Minibinder variants against a resolvase-like protein

Target, a resolvase-like protein: MEYTLNHSSADRTAMYLRCYPYDTSQMATHQKKLLRQARRLGLAEPVLYLDNGVRSFGPRPALEQFLQRSADGVYKVLLVTGLFVFSIHDNEARALAEGIRSFGCEIVELPSPTRFPATGVNGADLH

Starting binder: MKIEKLRKEILKLKKEGEGFPIFLIAKYKLRKQFKSIEKEEDEEKIKKVLKKFKKIIKISKNVDIEKMSSKEIDKLLEKLEKVVKED

Backbone model:
Amino acid sequence: MEYTLNHSSADRTAMYLRCYPYDTSQMATHQKKLLRQARRLGLAEPVLYLDNGVRSFGPRPALEQFLQRSADGVYKVLLVTGLFVFSIHDNEARALAEGIRSFGCEIVELPSPTRFPATGVNGADLH
Amino acid sequence: MKIEKLRKEILKLKKEGEGFPIFLIAKYKLRKQFKSIEKEEDEEKIKKVLKKFKKIIKISKNVDIEKMSSKEIDKLLEKLEKVVKED
């Protein structure tokens, strides 16, 4: 109650998750990590955008919904596990991330264990 | 009807562009212009929106983004932004 008084017109926060193939357990685990990150950073509870069982090169309905609202200025922050959620191809992922930033929406990634590949932990490396 | 043909062409280009990540960004930056053409009766205003989509598709289609350097990608995004901001 009292801590929320400082968020009367607070910046809205979103989180985006994607995996392939369909995996509810993995998505729940990643969602919990993003929620913890949002709390650590003092961000508003993120609105979930989830593309479970969705490849990065086809239709991505939750990403599309996020992009629509972000272009309208609804969100100031997007939390993701890593840019690979946007594409398994690094250049595509970076281009999409820069586009999101051009809406005025910052992207926050989980602290990366950059010392090893994410491919064994996430379904994003599937073909 | 010529206006109806122009609207169909815009929808065709919108569907064609959905396969390009860069087009997604431009599409959502142009979203208000998209909504305005549904009820727009001024043929020249509709043609203007159509020309922007044709430019964006041409830019998106003529590149292989996975073979581009980071600097080339930055220039591509700047070019798209310029088209989006044209009045």
């Amino acid at each position: 109650m009292e801590y929320t008084l400082n968020h009367s017109s607070a910046d809205r926060t979103a989180m985006y998750l994607r995996c392939y193939p369909y995996d509810t357990s993995q998505m729940a685990t990643h969602q919990k990590k993003l929620l913890r990150q949002a709390r650590r950073l003092g961000l508003a509870e993120p609105v979930l955008y989830l593309d479970n069982g969705v490849r990065s090169f086809g239709p991505r309905p939750a990403l599309e919904q996020f992009l629509q609202r972000s272009a309208d200025g609804v969100y100031k922050v997007l939390l993701v596990t890593g840019l690979f959620v946007f594409s398994i191809h690094d250049n595509e992922a970076r281009a999409l991330a820069e586009g999101i930033r051009s809406f005025g929406c910052e992207i926050v990634e989980l602290p990366s264990p950059t010392r090893f590949p994410a491919t064994g932990v996430n379904g994003a490396d599937l073909h | 009807m010529k206006i109806e043909k122009l609207r169909k062409e815009i929808l065709k280009l919108k569907k064609e562009g959905e396969g390009f990540p860069i087009f997604l960004i431009a599409k959502y930056k142009l979203r208000k212009q998209f909504k305005s053409i549904e009820k727009e009766e001024d043929e020249e205003k509709i043609k203007k929106v159509l020309k922007k989509f044709k430019k964006i598709i041409k830019i998106s289609k003529n590149v292989d983004i996975e073979k581009m350097s980071s600097k080339e990608i930055d220039k591509l995004l700047e070019k798209l932004e310029k088209v989006v901001k044209e009045d």

Every statement about binding here comes from a prediction, with structures and outcomes alike computed rather than measured.

Trial 1 puts two mutations into the starting binder, E66T in a loop and S70Y in helix 4. Compared with the start, the variant shows essentially no change in predicted affinity. Neither sequence can be placed reliably on the target, so there are no contacts by which to judge the lost charge or the added ring. The start remains the working design.

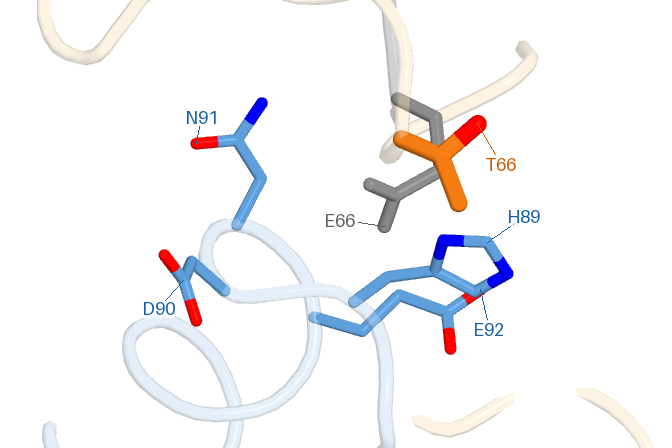
Binder mutation E66T near target H89, D90, N91 and E92, with the old side chain in gray, the new one in orange and target residues in blue. Dashes in these pictures mark polar contacts in a single prediction; only those that persist from model to model count as bonds in the text.

Trial 2 makes I22S in helix 2. For this variant, predicted binding improves. The binder now takes up a defined position, with S22 hydrogen bonding to target E92 through both its backbone and its side chain. A small hydroxyl group plausibly suits this carboxylate better than a bulky isoleucine, whose side chain cannot donate a hydrogen bond. I22S enters the working design.

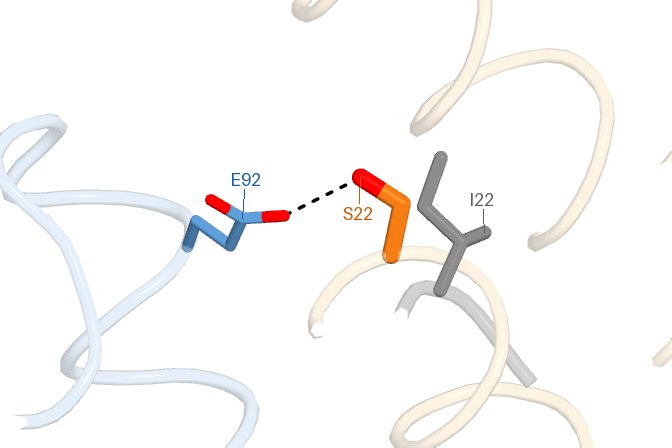
I22S beside target E92, with the two binders superposed.

Trial 3 combines the loop mutation G19Q with S70Y. Judged against the working design, the pair confers greatly diminished binding in the prediction. Beforehand, binder G19 only grazes target G58, P59 and R60, and S70 has no lasting partner; afterwards, the binder has no dependable placement. The loop may need glycine's flexibility, or tyrosine may be too large at position 70, but the effects cannot be separated. Both are dropped.

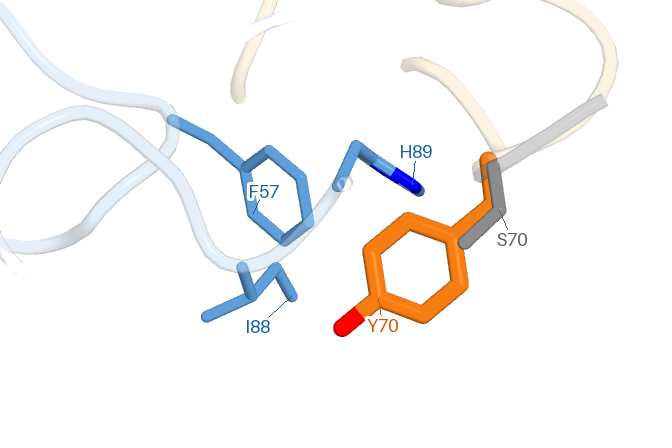
S70Y near target F57, I88 and H89, with the two binders superposed.

Trial 4 makes K32R in helix 2. As far as modelled binding goes, it is highly beneficial. Binder K32 rests against target F103. R32 keeps that contact, reaches target A71 and hydrogen bonds to the backbone of target S102. Since the charge is the same, the gain likely comes from arginine's longer reach and its flat guanidinium group, which can both pack and donate hydrogen bonds. K32R is carried forward.

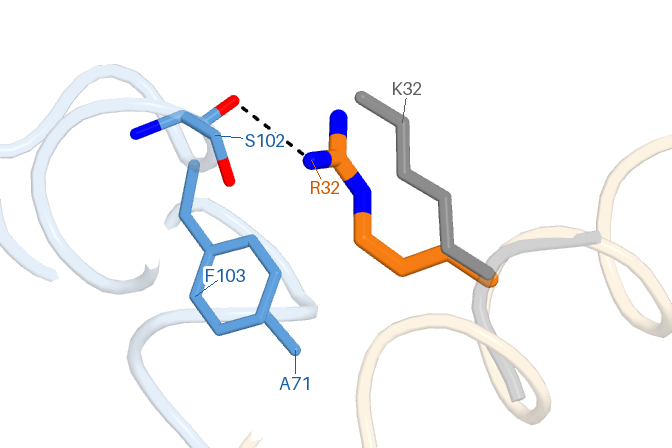
K32R with target A71, S102 and F103, the two binders overlaid.

Trial 5 pairs S22N in helix 2 with I73H in helix 4. Against the working design, the variant loses heavily on predicted affinity. Binder S22 had been hydrogen bonding to target E92, and I73 lying against target H89; now no clear binding arrangement emerges. Asparagine may not reproduce serine's geometry, and histidine replaces a hydrophobic contact with a polar ring. Either could be responsible, and neither is kept.

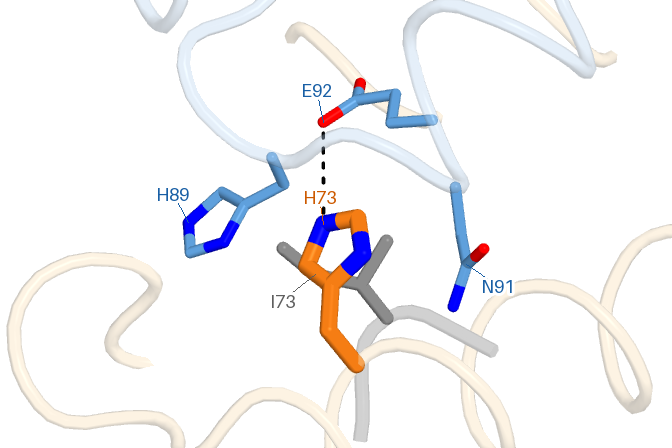
I73H with target H89, N91 and E92.

Trial 6 makes K35R in helix 2. Compared with the working design, the binder carrying it shows a loss of computed affinity. R35 preserves the lysine's salt bridge to target D72 and adds a hydrogen bond to the backbone of target A71, so the contacts do not explain the loss. The swap that helps at position 32 does not transfer one helical turn along, and K35 stays.

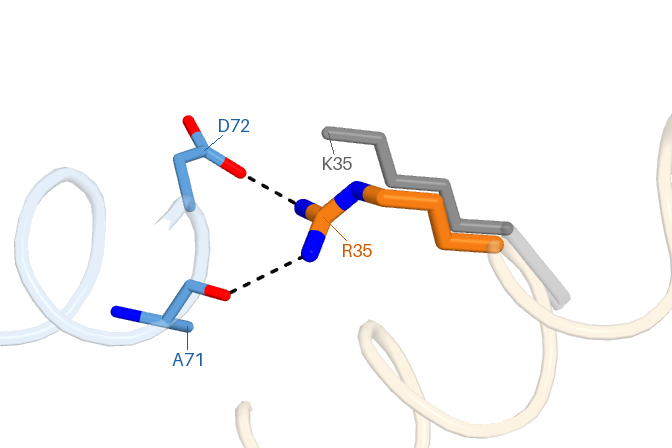
K35R beside target A71 and D72.

Trial 7 introduces I25T in helix 2 and I73T in helix 4. For this variant, predicted binding deteriorates sharply. In the working design, I25 sits against target L96 and I73 against target H89, whereas the variant cannot be positioned with any certainty. Threonine is branched like isoleucine but smaller and more polar, so a loss of hydrophobic packing at one or both sites is a reasonable inference. Both isoleucines are retained.

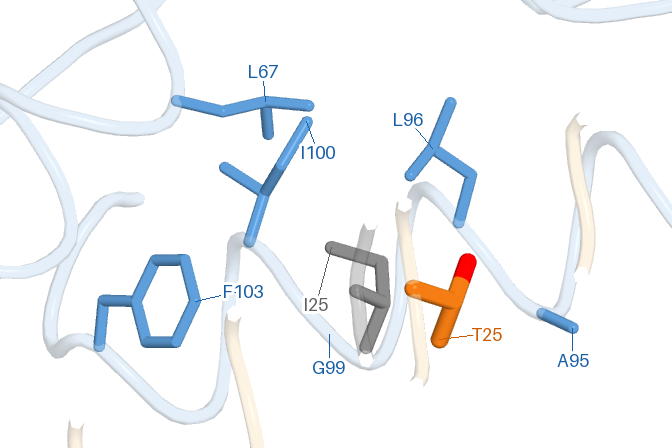
I25T among target L67, A95, L96, G99, I100 and F103.

Trial 8 makes K14M in helix 1 and I65V in a loop. Judged against the working design, they confer improved binding in the model. Neither lysine nor methionine at position 14 holds a contact with the target, and V65 leans on target F57 as I65 did. Elsewhere, binder S22 and I73 gain packing against target E92. The benefit may therefore be an indirect adjustment of the fit, which cannot be assigned to either mutation alone. Both join the working design.

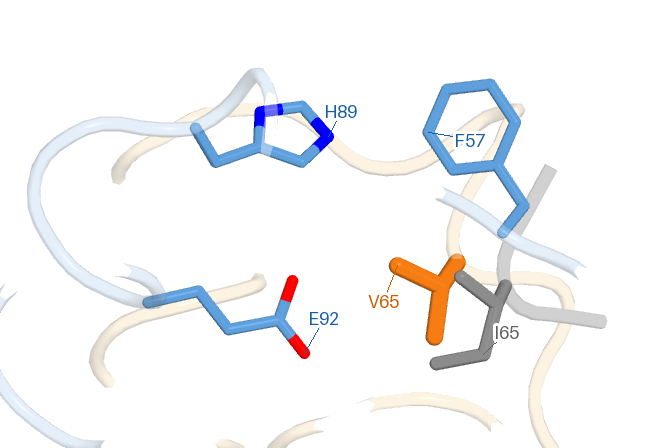
I65V with target F57, H89 and E92.

Trial 9 makes F20G in the loop before helix 2. For predicted binding, it is about neutral. Binder F20 only brushes target F57, G58 and E92, and glycine still skims F57, suggesting that the ring contributes little. Small shifts elsewhere may cancel: binder L24 meets target R60 and S70 bonds to target H89, while some packing on target A71 and E92 disappears. The working design keeps F20.

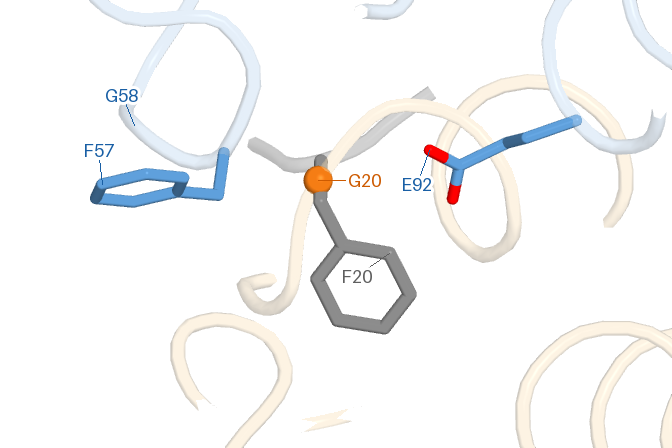
F20G near target F57, G58 and E92.

Trial 10 combines R31D in helix 2 with L77W in helix 4. Against the working design, the variant loses by a wide margin on computed affinity. Binder R31 had formed a salt bridge with target D72, and L77 had rested on target A95; the variant has no well-defined position. Aspartate would face a like charge, and tryptophan may overfill the space beside A95, though neither cause is isolated. Both mutations are discarded.

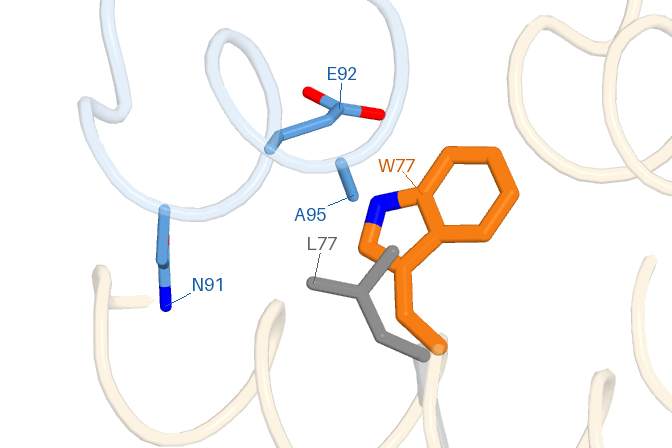
L77W near target N91, E92 and A95, with the two binders superposed.

Trial 11 makes Y28L in helix 2. Relative to the working design, this binder shows a loss of predicted affinity. Leucine still touches target L67, Q68, A71 and F103, but gives up tyrosine's hydrogen bond and packing with target E64. The start of the helix also shifts, and binder S22 loses its backbone hydrogen bond to target E92. Tyrosine seems to suit this site because it covers a hydrophobic patch while reaching an acidic neighbour. Y28 stays.

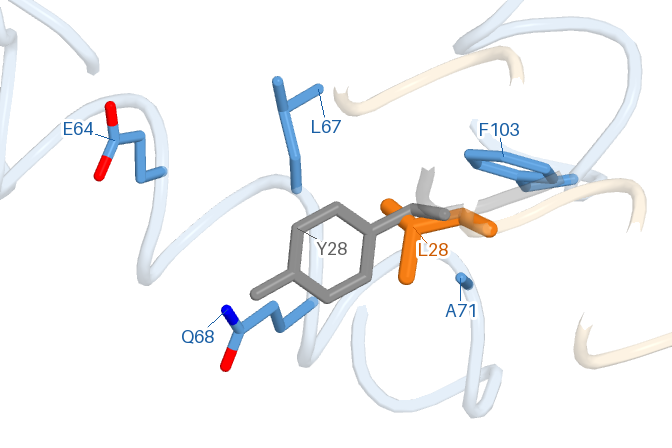
Y28L with target E64, L67, Q68, A71 and F103.

Trial 12 makes P21E at the start of helix 2. For this variant, modelled binding deteriorates. Binder P21 lies against target E92 and L96. Glutamate keeps these neighbours and adds, among other contacts, a salt bridge to target R60 and hydrogen bonds to target S56 and the F57 backbone. However, it also brings a negative charge close to E92. That repulsion, with the cost of partly burying a carboxylate, may outweigh the new bonds. P21E is set aside.

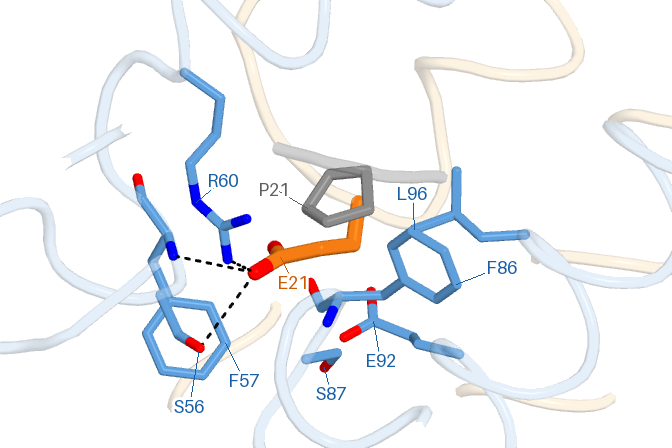
P21E among target S56, F57, R60, S87, E92 and L96.

Trial 13 makes P21I and R31Y, both in helix 2. Judged against the working design, the pair confers improved predicted binding. I21 retains proline's contacts with target E92 and L96 and extends to R60 and F86 without adding a charge. Y31 trades the salt bridge with target D72 for hydrogen bonds to target Q68 and D72, and packs along Q68, A71 and D72. Broader coverage at either site could account for the gain. Both are carried forward.

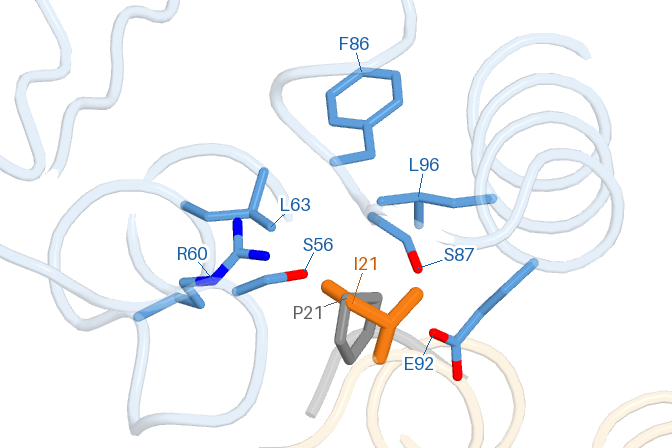
P21I among target R60, L63, F86, E92 and L96.

Trial 14 makes I25R in helix 2. As far as computed binding goes, it is roughly neutral. Arginine preserves isoleucine's packing against target A95 and L96, reaches G99 and forms a salt bridge with target E98, as binder K29 now does too. Its long aliphatic stem probably stands in for isoleucine, while the added charge pairs may be worth little in competition with water. The working design keeps I25.

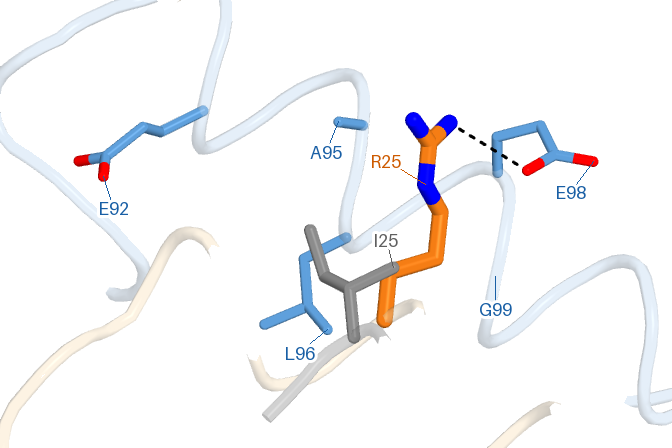
I25R with target A95, L96, E98 and G99.

Trial 15 pairs Y31W in helix 2 with S69D in a loop. Against the working design, the variant about ties on predicted affinity. W31 hydrogen bonds to target D72 but lacks tyrosine's packing and its bond to target Q68. D69 just grazes target H89, where serine had no regular contact. Binder Y28 and R32 pick up contacts with target A71, which may compensate. Neither mutation is adopted.

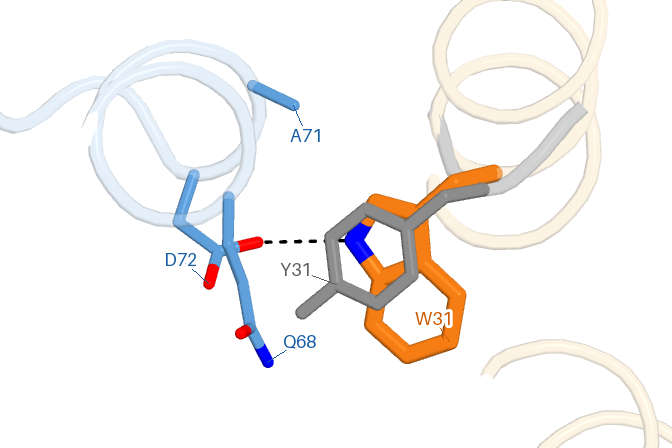
Y31W beside target Q68, A71 and D72.

Trial 16 makes I21P and E40K in helix 2. Compared with the working design, the binder carrying them shows no real change in expected affinity. Proline touches target E92 but loses isoleucine's contacts with R60, F86 and L96, and position 40 stays out of the interface with either charge. Unless E40K hides a loss, the extra packing of I21 matters little, which points tentatively to R31Y as the main contributor in trial 13. The working design is unchanged.

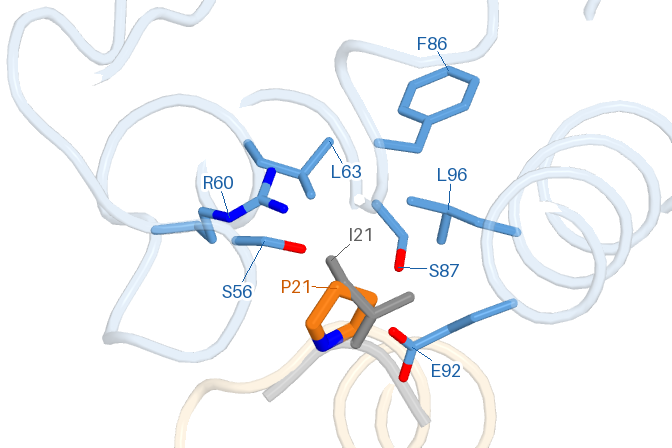
I21P among target R60, F86, E92 and L96.

Trial 17 combines K27R in helix 2 with S70E in helix 4. For this variant, predicted binding deteriorates severely. R27 maintains the lysine's salt bridge to target E64. E70 merely rests against target H89, whereas serine hydrogen bonds to H89 and, through its backbone, to target N91. Binder Y31 also loses its packing on target Q68. The lost bonds make S70E the likelier cause, although K27R is not tested alone. Both are dropped.

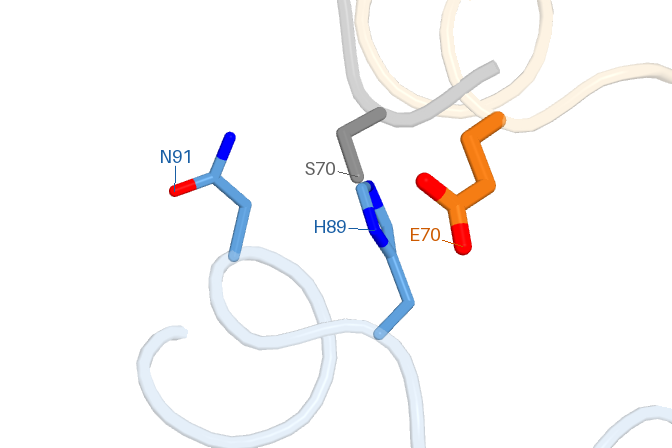
S70E beside target H89 and N91.

Trial 18 makes the adjacent helix 2 mutations K27H and Y28I. Judged against the working design, they confer much weaker modelled binding. H27 loses the lysine's salt bridge with target E64 and finds no other partner. I28 still meets target L67 and F103 but no longer reaches E64 or Q68, and binder Y31 also lets go of Q68. Releasing E64 from both positions at once probably explains much of the loss, in line with Y28L. K27 and Y28 stay.

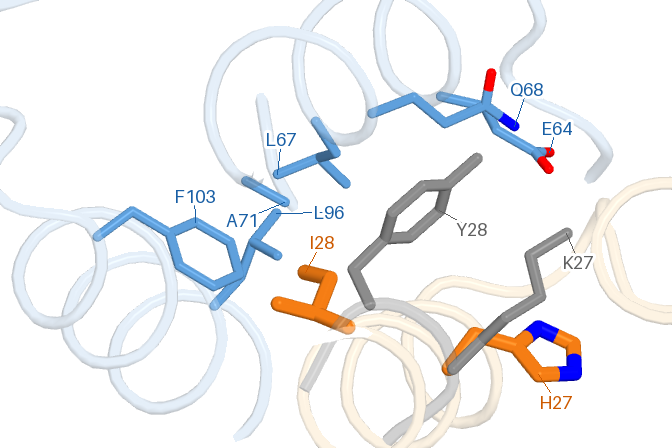
Y28I and K27H with target E64, L67, Q68 and F103.

Trial 19 makes M14Y in helix 1 and K29M in helix 2. For predicted binding, the pair is strongly detrimental. Binder M14 lightly touches target E64 and Q68, and tyrosine skims only Q68. K29's faint contacts with target G99 and F103 vanish with methionine. Binder Y31 separates from Q68, but trial 15 tolerates a similar loss, so the contacts do not account for so large a drop. Neither mutation is kept.

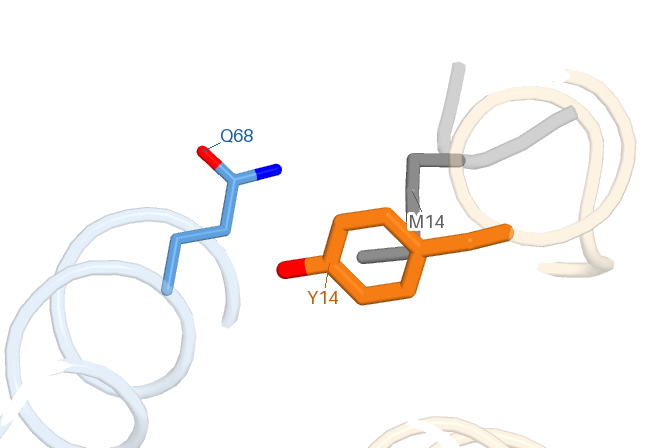
M14Y near target Q68.

The best design of the series is the working design from trial 13, which carries K14M, P21I, I22S, R31Y, K32R and I65V. It is predicted to bind far better than the start, and its interface is modelled with confidence.

Final binder: MKIEKLRKEILKLMKEGEGFISFLIAKYKLYRQFKSIEKEEDEEKIKKVLKKFKKIIKISKNVDVEKMSSKEIDKLLEKLEKVVKED

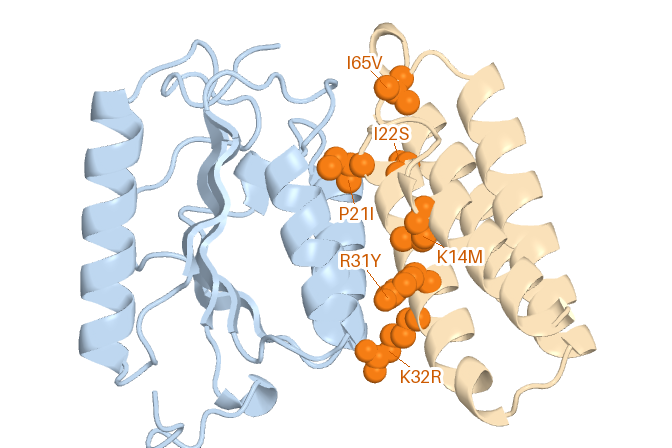
The whole final complex, with the target in pale blue, the binder in pale orange and the side chains that differ from the start as orange spheres.

The predictions favor a binder whose helix 2 covers the target's hydrophobic patch of L67, A95, L96 and F103 and bonds to the acidic residues around it. Binder L24, I25 and Y28 supply the central packing, with K27 and Y28 engaging target E64. The clearest single gains are a small hydrogen-bonding serine at position 22, facing target E92, and arginine at 32, beside target F103. Position 31 suits an aromatic hydrogen-bond donor toward target D72, position 21 accepts isoleucine or proline, and position 25 takes isoleucine or the long stem of arginine. In helix 4, binder S70 and D74 provide hydrogen bonds around target H89 and N91, while the aliphatic I73 and L77 pack against target H89, E92 and A95.

The predictions disfavor glutamate at binder position 21, a shorter aliphatic residue at 28 and arginine at 35. On the less certain evidence of paired mutations, they also argue against an acid at 31, large or acidic residues at 70, threonine at 25, polar residues at 73 and tryptophan at 77. Added salt bridges and hydrogen bonds do not by themselves improve predicted binding, so each is best weighed against the charges nearby and the contacts it displaces.